# Nanobody variants against a BrnT family toxin

The target is a BrnT family toxin from Alphaproteobacteria. The site combines its N-terminal strand with a neighbouring helix, presenting backbone, hydrophobic side chains and several charges.

Target sequence: MEFEWDEAKDRANRAKHGIGFEEAARVFLAAHVTVAARPGPDGEARWKVLGPLKRGMIAAVIHTDRQGRIRIISARPAKRRERRIYYGTDSPGQT

Starting nanobody (VHH), 123 residues: EVQLLESGGGEVQPGGSLRLSCAASGFTITDYWMSWYRQAPGKQREWVSVILFSGSTNYAESVKGRFTISRDNAKNTLYLQMSSLRAEDTAVYYCVRIRVISDGRSPGGGTYWGQGTLVTVKP

Modelled complex:
């Protein structure tokens, strides 16, 4: 398991969401839920990882694969629906 | 040559303590995330703890308050202090080097796993 990220995107994500990518990468180390995300530019497959980051917070981390490495794209606090998915209480199509 | 040599495993009674060591050679441990994983018989590999570049630490929920990860940078050695051990802590414990790449950081080698050290918590 290997990680990479763009330092400028890391700085922007810290300014916007209060979450750095080094911190966000921790979500991958423990048990987590993975769902598909909207594709990136030119149809690049993207994934959303839902998992605990701090006591009481579930994070949503957007990433793609780069030659077997986890490229972190963005990280934010999970929305209510995403927290329900993580805990196994959300049903598909509820919204 | 990269090596991770775990030691300190053994048999212990419930409620007991052990200290695991991981002597690293062929690289500098502060250039990587250093981590402990474990695998109980018939189970998937489970993350236990990580120490980051800064020395900041994080733990799996199942071990918080009982296990402490640390490192000695002068000895290039990673530690796991385990206390209040339980039967469910019985596993092979692996020292793991995790590569993290950013614009200002690109350490040479990739992720590397030690051979493991067995911890058995007896009834």
């Amino acid at each position: 398991m290997e990680f990479e990220w763009d330092e400028a995107k890391d700085r922007a994500n810290r300014a916007k969401h209060g979450i750095g990518f080094e911190e966000a990468a921790r979500v991958f180390l423990a048990a987590h839920v993975t769902v598909a995300a909207r594709p990136g530019p030119d149809g690049e497959a993207r994934w959303k990882v839902l998992g605990p980051l701090k006591r009481g917070m579930i994070a949503a981390v957007i990433h793609t694969d780069r030659q077997g490495r986890i490229r972190i794209i963005s990280a934010r606090p999970a929305k209510r629906r995403e927290r329900r998915i993580y805990y196994g209480t959300d049903s598909p199509g509820q919204t | 040559e990269v090596q991770l040599l775990e030691s300190g495993g053994g048999e212990v009674q419930p409620g007991g303590s052990l200290r695991l060591s991981c002597a690293a050679s062929g690289f500098t441990i502060t250039d990587y995330w250093m981590s402990w994983y474990r695998q109980a018989p018939g189970k998937q590999r489970e993350w236990v703890s990580v120490i980051l570049f800064s020395g900041s630490t994080n733990y799996a929920e199942s071990v918080k308050g009982r296990f402490t990860i640390s490192r000695d940078n002068a000895k290039n050695t990673l530690y796991l202090q385990m206390s209040s051990l339980r039967a469910e802590d019985t596993a092979v414990y692996y020292c793991v080097r995790i590569r993290v790449i950013s614009d200002g950081r690109s350490p040479g080698g990739g992720t590397y796993w030690g051979q493991g050290t067995l911890v058995t918590v007896k009834p």

All structures and changes in binding described here are computed, and none has been checked by experiment. Numbering runs sequentially along each chain and follows no antibody scheme. Each step edits the parent sequence, meaning the best design so far.

At the outset, the binder's CDR3 pairs with the target strand through backbone hydrogen bonds to F3 and W5. CDR1, CDR2 and framework residue W47 cover the target helix around E22, A25, R26 and L29.

## Step 1: T111E

T111E leaves predicted binding about the same, and the parent sequence stays. In this CDR3 position, glutamate keeps the hydrogen bond to the backbone of target M1 but loses the one to target E2. Binder W33 and S102 also lose hydrogen bonds to target E22 and E7, respectively. The contacts do not explain why these losses cost so little.

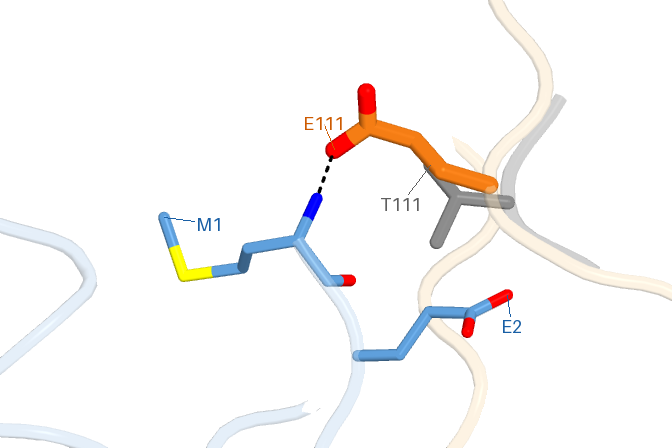
T111E beside target M1 and E2, with the old side chain gray, the new one orange and target residues blue. These views use one predicted model apiece and draw its polar contacts as dashes; the text goes by what most predictions agree on, which may be fewer bonds.

## Step 2: W33F

W33F gives a better predicted binder and is carried forward. The CDR1 tryptophan lies against target F3, E22, A25 and L29 and hydrogen bonds to E22, whereas phenylalanine touches only E22 and A25. In exchange, binder F53 and the backbone of binder S54 reach target E22, so the smaller ring may let CDR2 settle closer to the helix.

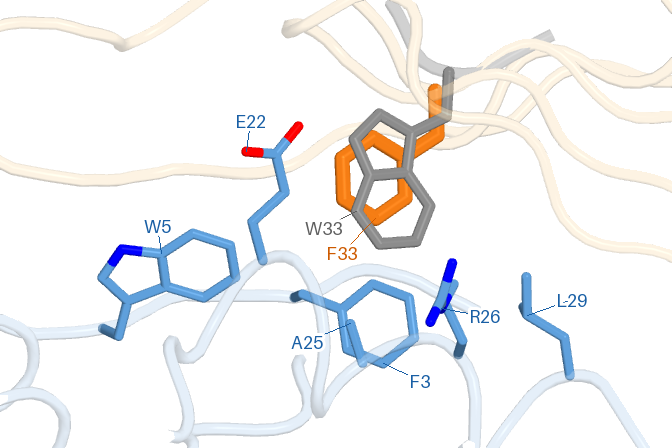
W33F among target F3, W5, E22, A25, R26 and L29.

## Step 3: R99Y

With R99Y the modelled interaction gets much weaker, and the edit is dropped. In the parent sequence, this CDR3 arginine forms a salt bridge with target E2 while its backbone pairs with target F3. The variant cannot be placed reliably, so loss of the charge pair is only a plausible cause.

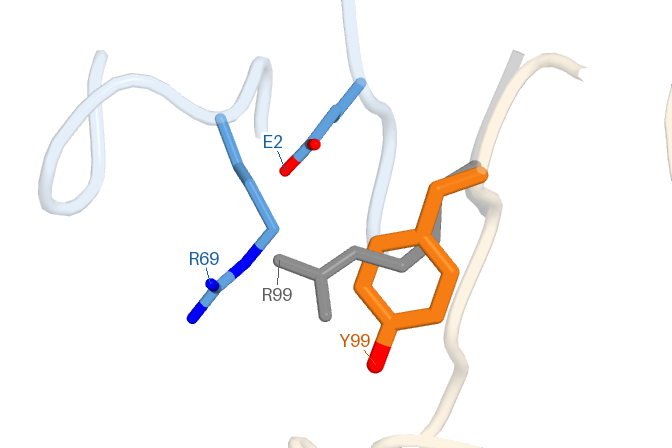
R99Y with target E2 and R69.

## Step 4: I98N

I98N makes a far poorer predicted binder and is not kept. Binder I98, in CDR3, rests against the ring of target F3. No dependable binding geometry emerges with asparagine, but a polar amide is probably a poor substitute for hydrocarbon against that ring.

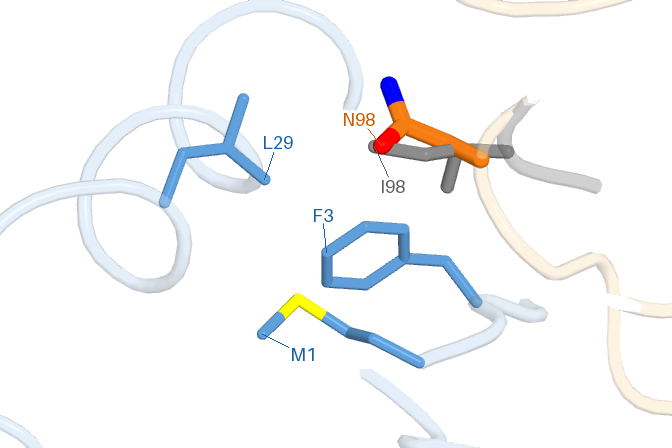
I98N laid onto the parent's pose, near target M1, F3 and L29.

## Step 5: L52R

L52R greatly weakens the modelled interaction, so leucine stays. This CDR2 residue lies against target E22 and R26. Arginine could in principle pair with the glutamate, but it also brings length and positive charge close to R26. The variant's placement is too uncertain to show whether either is the problem.

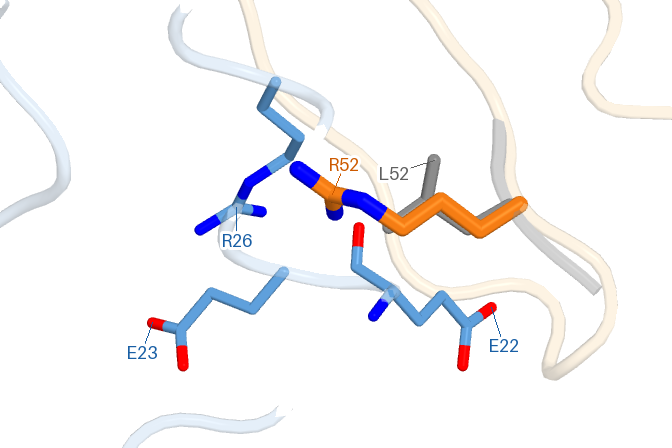
L52R superimposed on the parent's pose, with target E22, E23 and R26.

## Step 6: S102I

S102I yields a far better predicted binder, which becomes the parent sequence. Both residues at this CDR3 position contact target W5 and E7. Isoleucine gives up serine's hydrogen bond to E7, but its larger nonpolar surface probably suits the indole of W5 better.

Other contacts follow: binder D103 pairs with the backbone of target W5, binder F33 reaches target F3, and binder S54 adds a hydrogen bond to target E22.

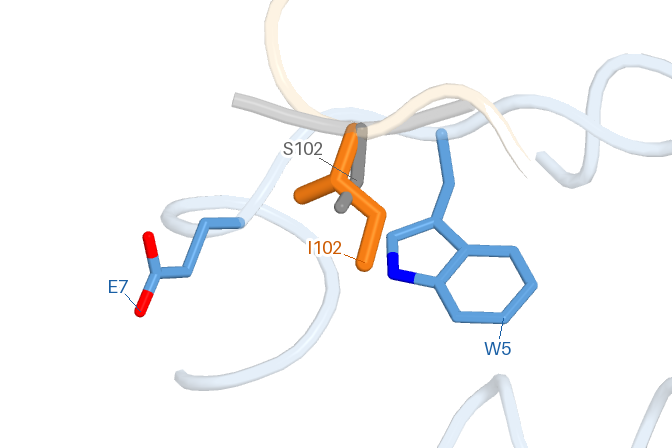
S102I next to target W5 and E7.

## Step 7: V50D+S56G+N58S+V100A

V50D+S56G+N58S+V100A makes the modelled interaction much weaker, and the set is discarded. Binder V50 sits on target L29, whereas aspartate pairs with target R26 and approaches the like charge of E23. Binder position 58 moves from target R26 to K54, A100 still touches target F3 and W5, and position 56 has no lasting contact either way.

The nanobody shifts. Its Y37 and Q44 find new contacts, but its F33 leaves target F3 and A25, and its W47 leaves target L29. Disrupted hydrophobic packing is a likely cause, though no single edit can be blamed.

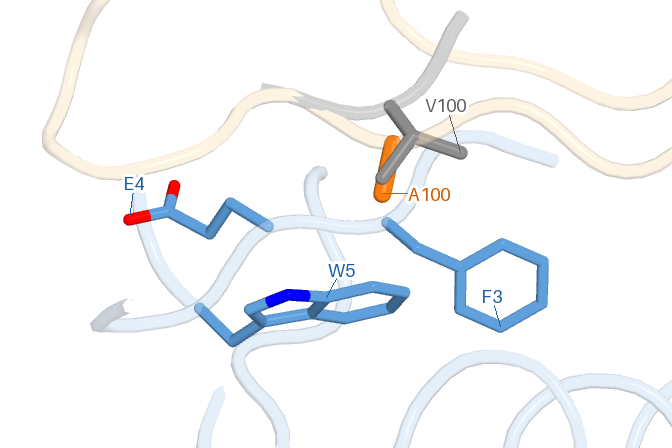
V100A with target F3, E4 and W5.

## Step 8: F33H

The F33H variant is a much poorer predicted binder and is set aside. The parent's phenylalanine fits against target F3, E22 and A25. Histidine is smaller and more polar, which may suit this partly hydrophobic patch badly, although there is no trustworthy model of its contacts.

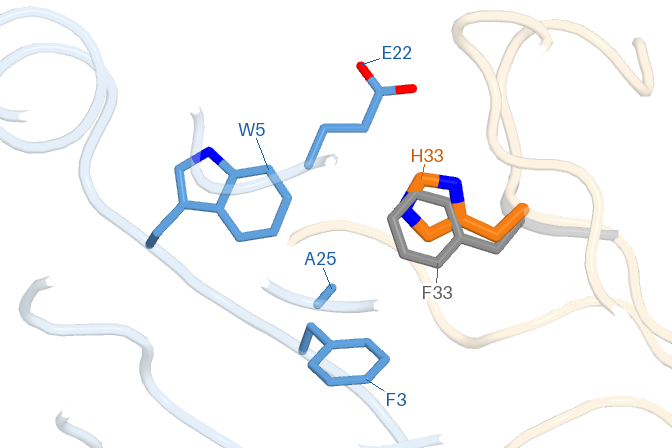
F33H laid onto the parent's pose, among target F3, W5, E22 and A25.

## Step 9: V50L+L52W+I98S+I102V

After V50L+L52W+I98S+I102V, predicted binding is far weaker, and the parent sequence stands. The CDR2 edits add bulk where the binder meets target L29 and E22, while the CDR3 edits remove nonpolar surface facing target F3 and W5. The complex has no reliable arrangement, and the effects cannot be separated, although I98S resembles the polar substitution in step 4.

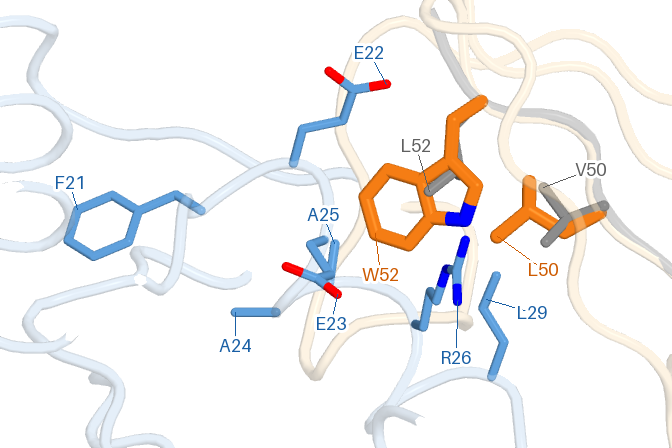
L52W and V50L superimposed on the parent's pose, near target E22, A25, R26 and L29.

## Step 10: T57N

T57N leaves the modelled interaction essentially unchanged and is not carried forward. This CDR2 threonine has no persistent contact with the target, and asparagine only grazes target R26. The side chain seems too peripheral for this exchange to matter.

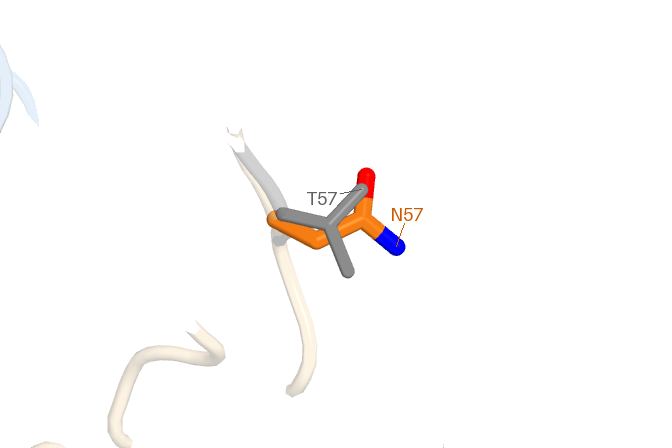
T57N, with no target residue close enough to be drawn.

## Step 11: V100I

V100I produces a far poorer predicted binder, so valine is retained. Either side chain lies against target F3 and W5, but with isoleucine, binder F33 loses target F3 and binder S54 loses a hydrogen bond to target E22. The space beside these aromatic rings may be so snug that an extra carbon displaces neighbouring contacts.

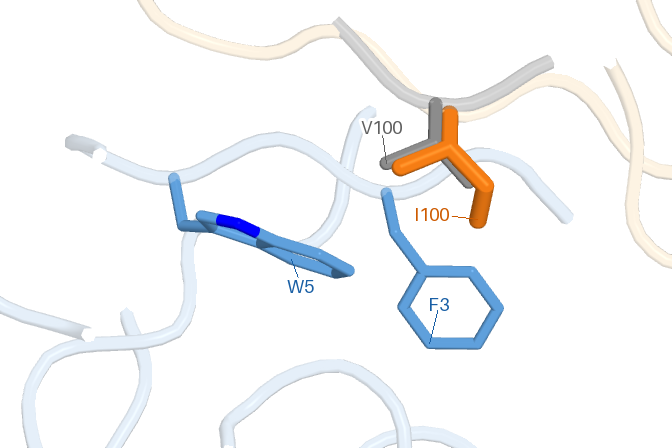
V100I beside target F3 and W5.

## Step 12: F33W+F53L+N58D+D103G

With F33W+F53L+N58D+D103G the modelled interaction gets stronger, and all four edits enter the parent sequence. Binder W33 regains its hydrogen bond to target E22. Binder L53 keeps a backbone hydrogen bond to that glutamate but loses the packing that phenylalanine provides.

Binder D58 forms a salt bridge with target R26 and touches target K54. Nearby, binder W47 and the Y59 backbone engage R26, and the binder's T57 backbone bonds to K54. D103G gives up contacts with target E7 but removes a negative charge near target D6 and E7, while preserving backbone pairing with target W5.

Better charge matching is a reasonable explanation, but no edit is isolated. Given step 2, tryptophan may either help in this new setting or be carried by the others.

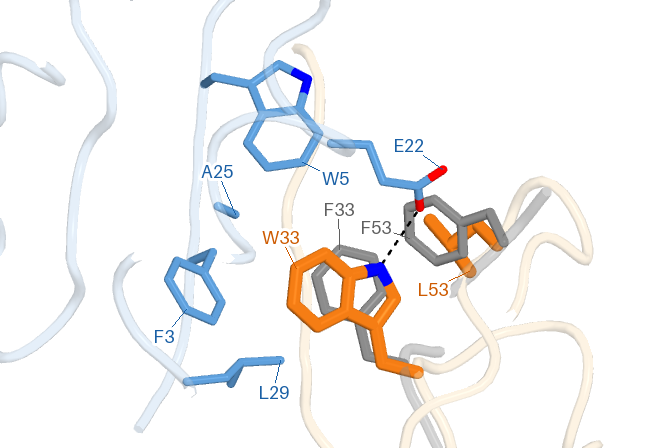
F33W and F53L with target F3, W5, E22, A25 and L29.

## Step 13: R99Y

R99Y, made on this new parent sequence, gives a much poorer predicted binder and is rejected. Tyrosine keeps the backbone pairing with target F3 and lies against target E2 and R69, while binder W33 gains contact with target W5. The salt bridge to E2 is gone, however, and apparently it outweighs any repulsion between the binder's arginine and target R69.

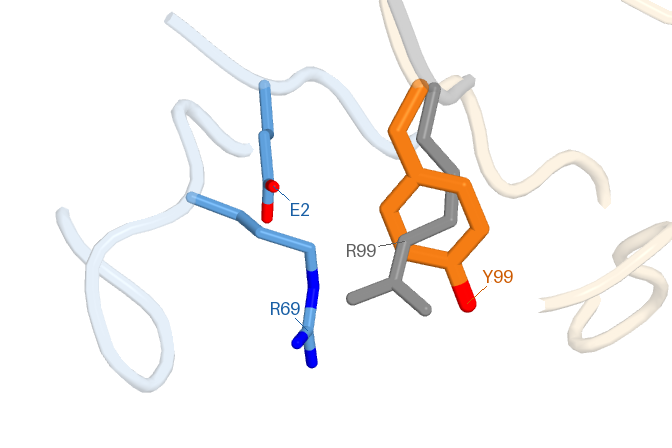
R99Y near target E2 and R69.

## Step 14: R99F

R99F sharply weakens predicted binding, and arginine remains. Phenylalanine makes the same contacts as tyrosine with target E2, F3 and R69, and likewise cannot form the salt bridge. That points to the missing positive charge, or the bulk of a ring, more than to tyrosine's hydroxyl.

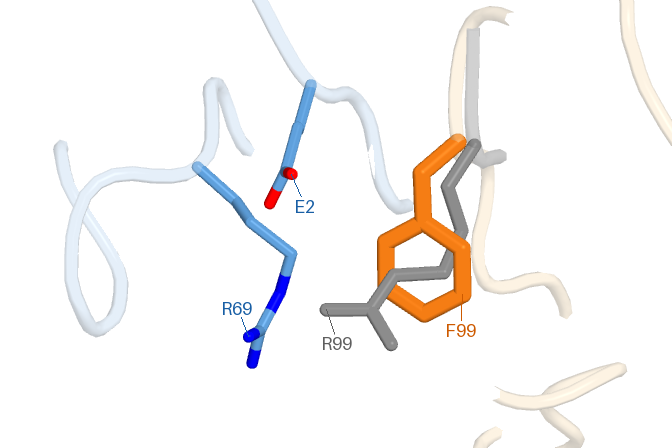
R99F near target E2 and R69.

## Step 15: V50I+L52V+R99F+I102V

V50I+L52V+R99F+I102V is a far poorer predicted binder and is not adopted. The aliphatic replacements keep their target partners: L29 for position 50, E22 for 52, and W5 and E7 for 102. The salt bridge to target E2 disappears, binder W33 and L53 lose hydrogen bonds to target E22, and binder W47 leaves target R26. R99F causes a large predicted loss by itself, so the other edits cannot be judged here.

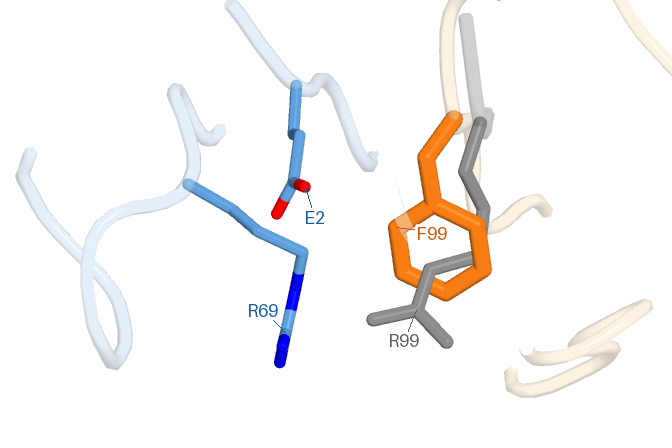
The R99F edit of this set, with target E2 and R69.

## Step 16: I98A

With I98A the modelled interaction becomes much weaker, and the parent sequence is kept. Alanine no longer reaches target F3 and only brushes target M1. Although binder L53 gains packing against target E22, binder W47 and Y59 lose target R26, and binder D58 loses target K54. Together with step 4, this suggests that a sizeable nonpolar side chain here helps seat the wider interface.

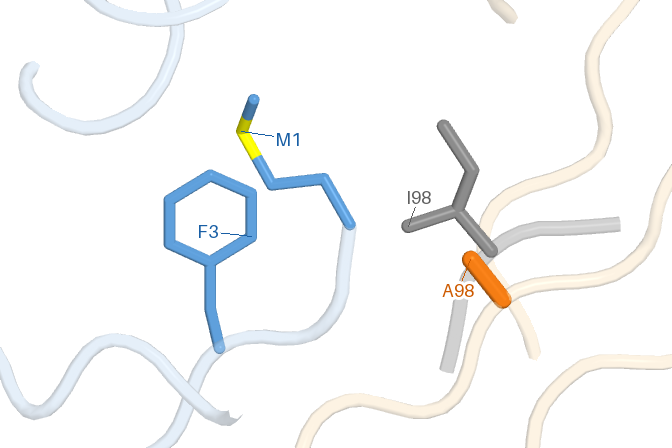
I98A beside target M1 and F3.

## The best design and what the target favors

The best design comes from step 12 and is a far better predicted binder than the start. It carries F53L+N58D+S102I+D103G, with position 33 back at tryptophan.

Final sequence: EVQLLESGGGEVQPGGSLRLSCAASGFTITDYWMSWYRQAPGKQREWVSVILLSGSTDYAESVKGRFTISRDNAKNTLYLQMSSLRAEDTAVYYCVRIRVIIGGRSPGGGTYWGQGTLVTVKP

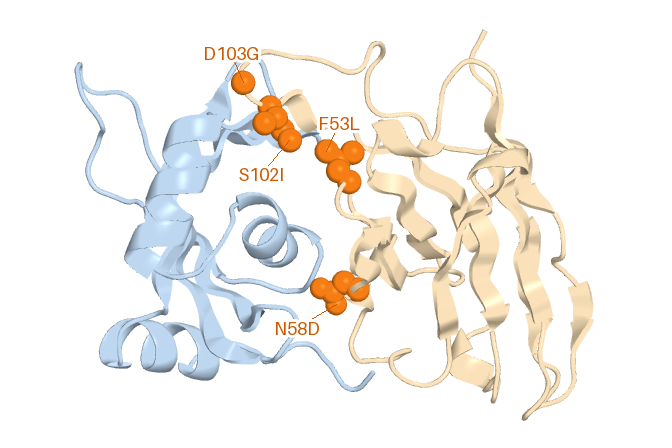
The final complex, with the target pale blue, the binder pale orange and side chains that differ from the start as orange spheres.

Along the target strand, the predictions favor a CDR3 that pairs with the backbone of F3 and W5 and covers their rings with well-fitted aliphatic side chains: isoleucine at binder positions 98 and 102, and valine at 100. They also favor arginine at binder position 99, opposite target E2.

At the helix, they favor phenylalanine or tryptophan at binder position 33, with binder W47 and V50 over target L29 and binder L52 beside target E22. Aspartate at binder position 58, facing target R26, and glycine at 103, near acidic target D6 and E7, are supported only as part of a combination.

The predictions argue against small or polar residues at binder position 98, aromatic rings at 99, extra bulk at 100, histidine at 33 and arginine at 52.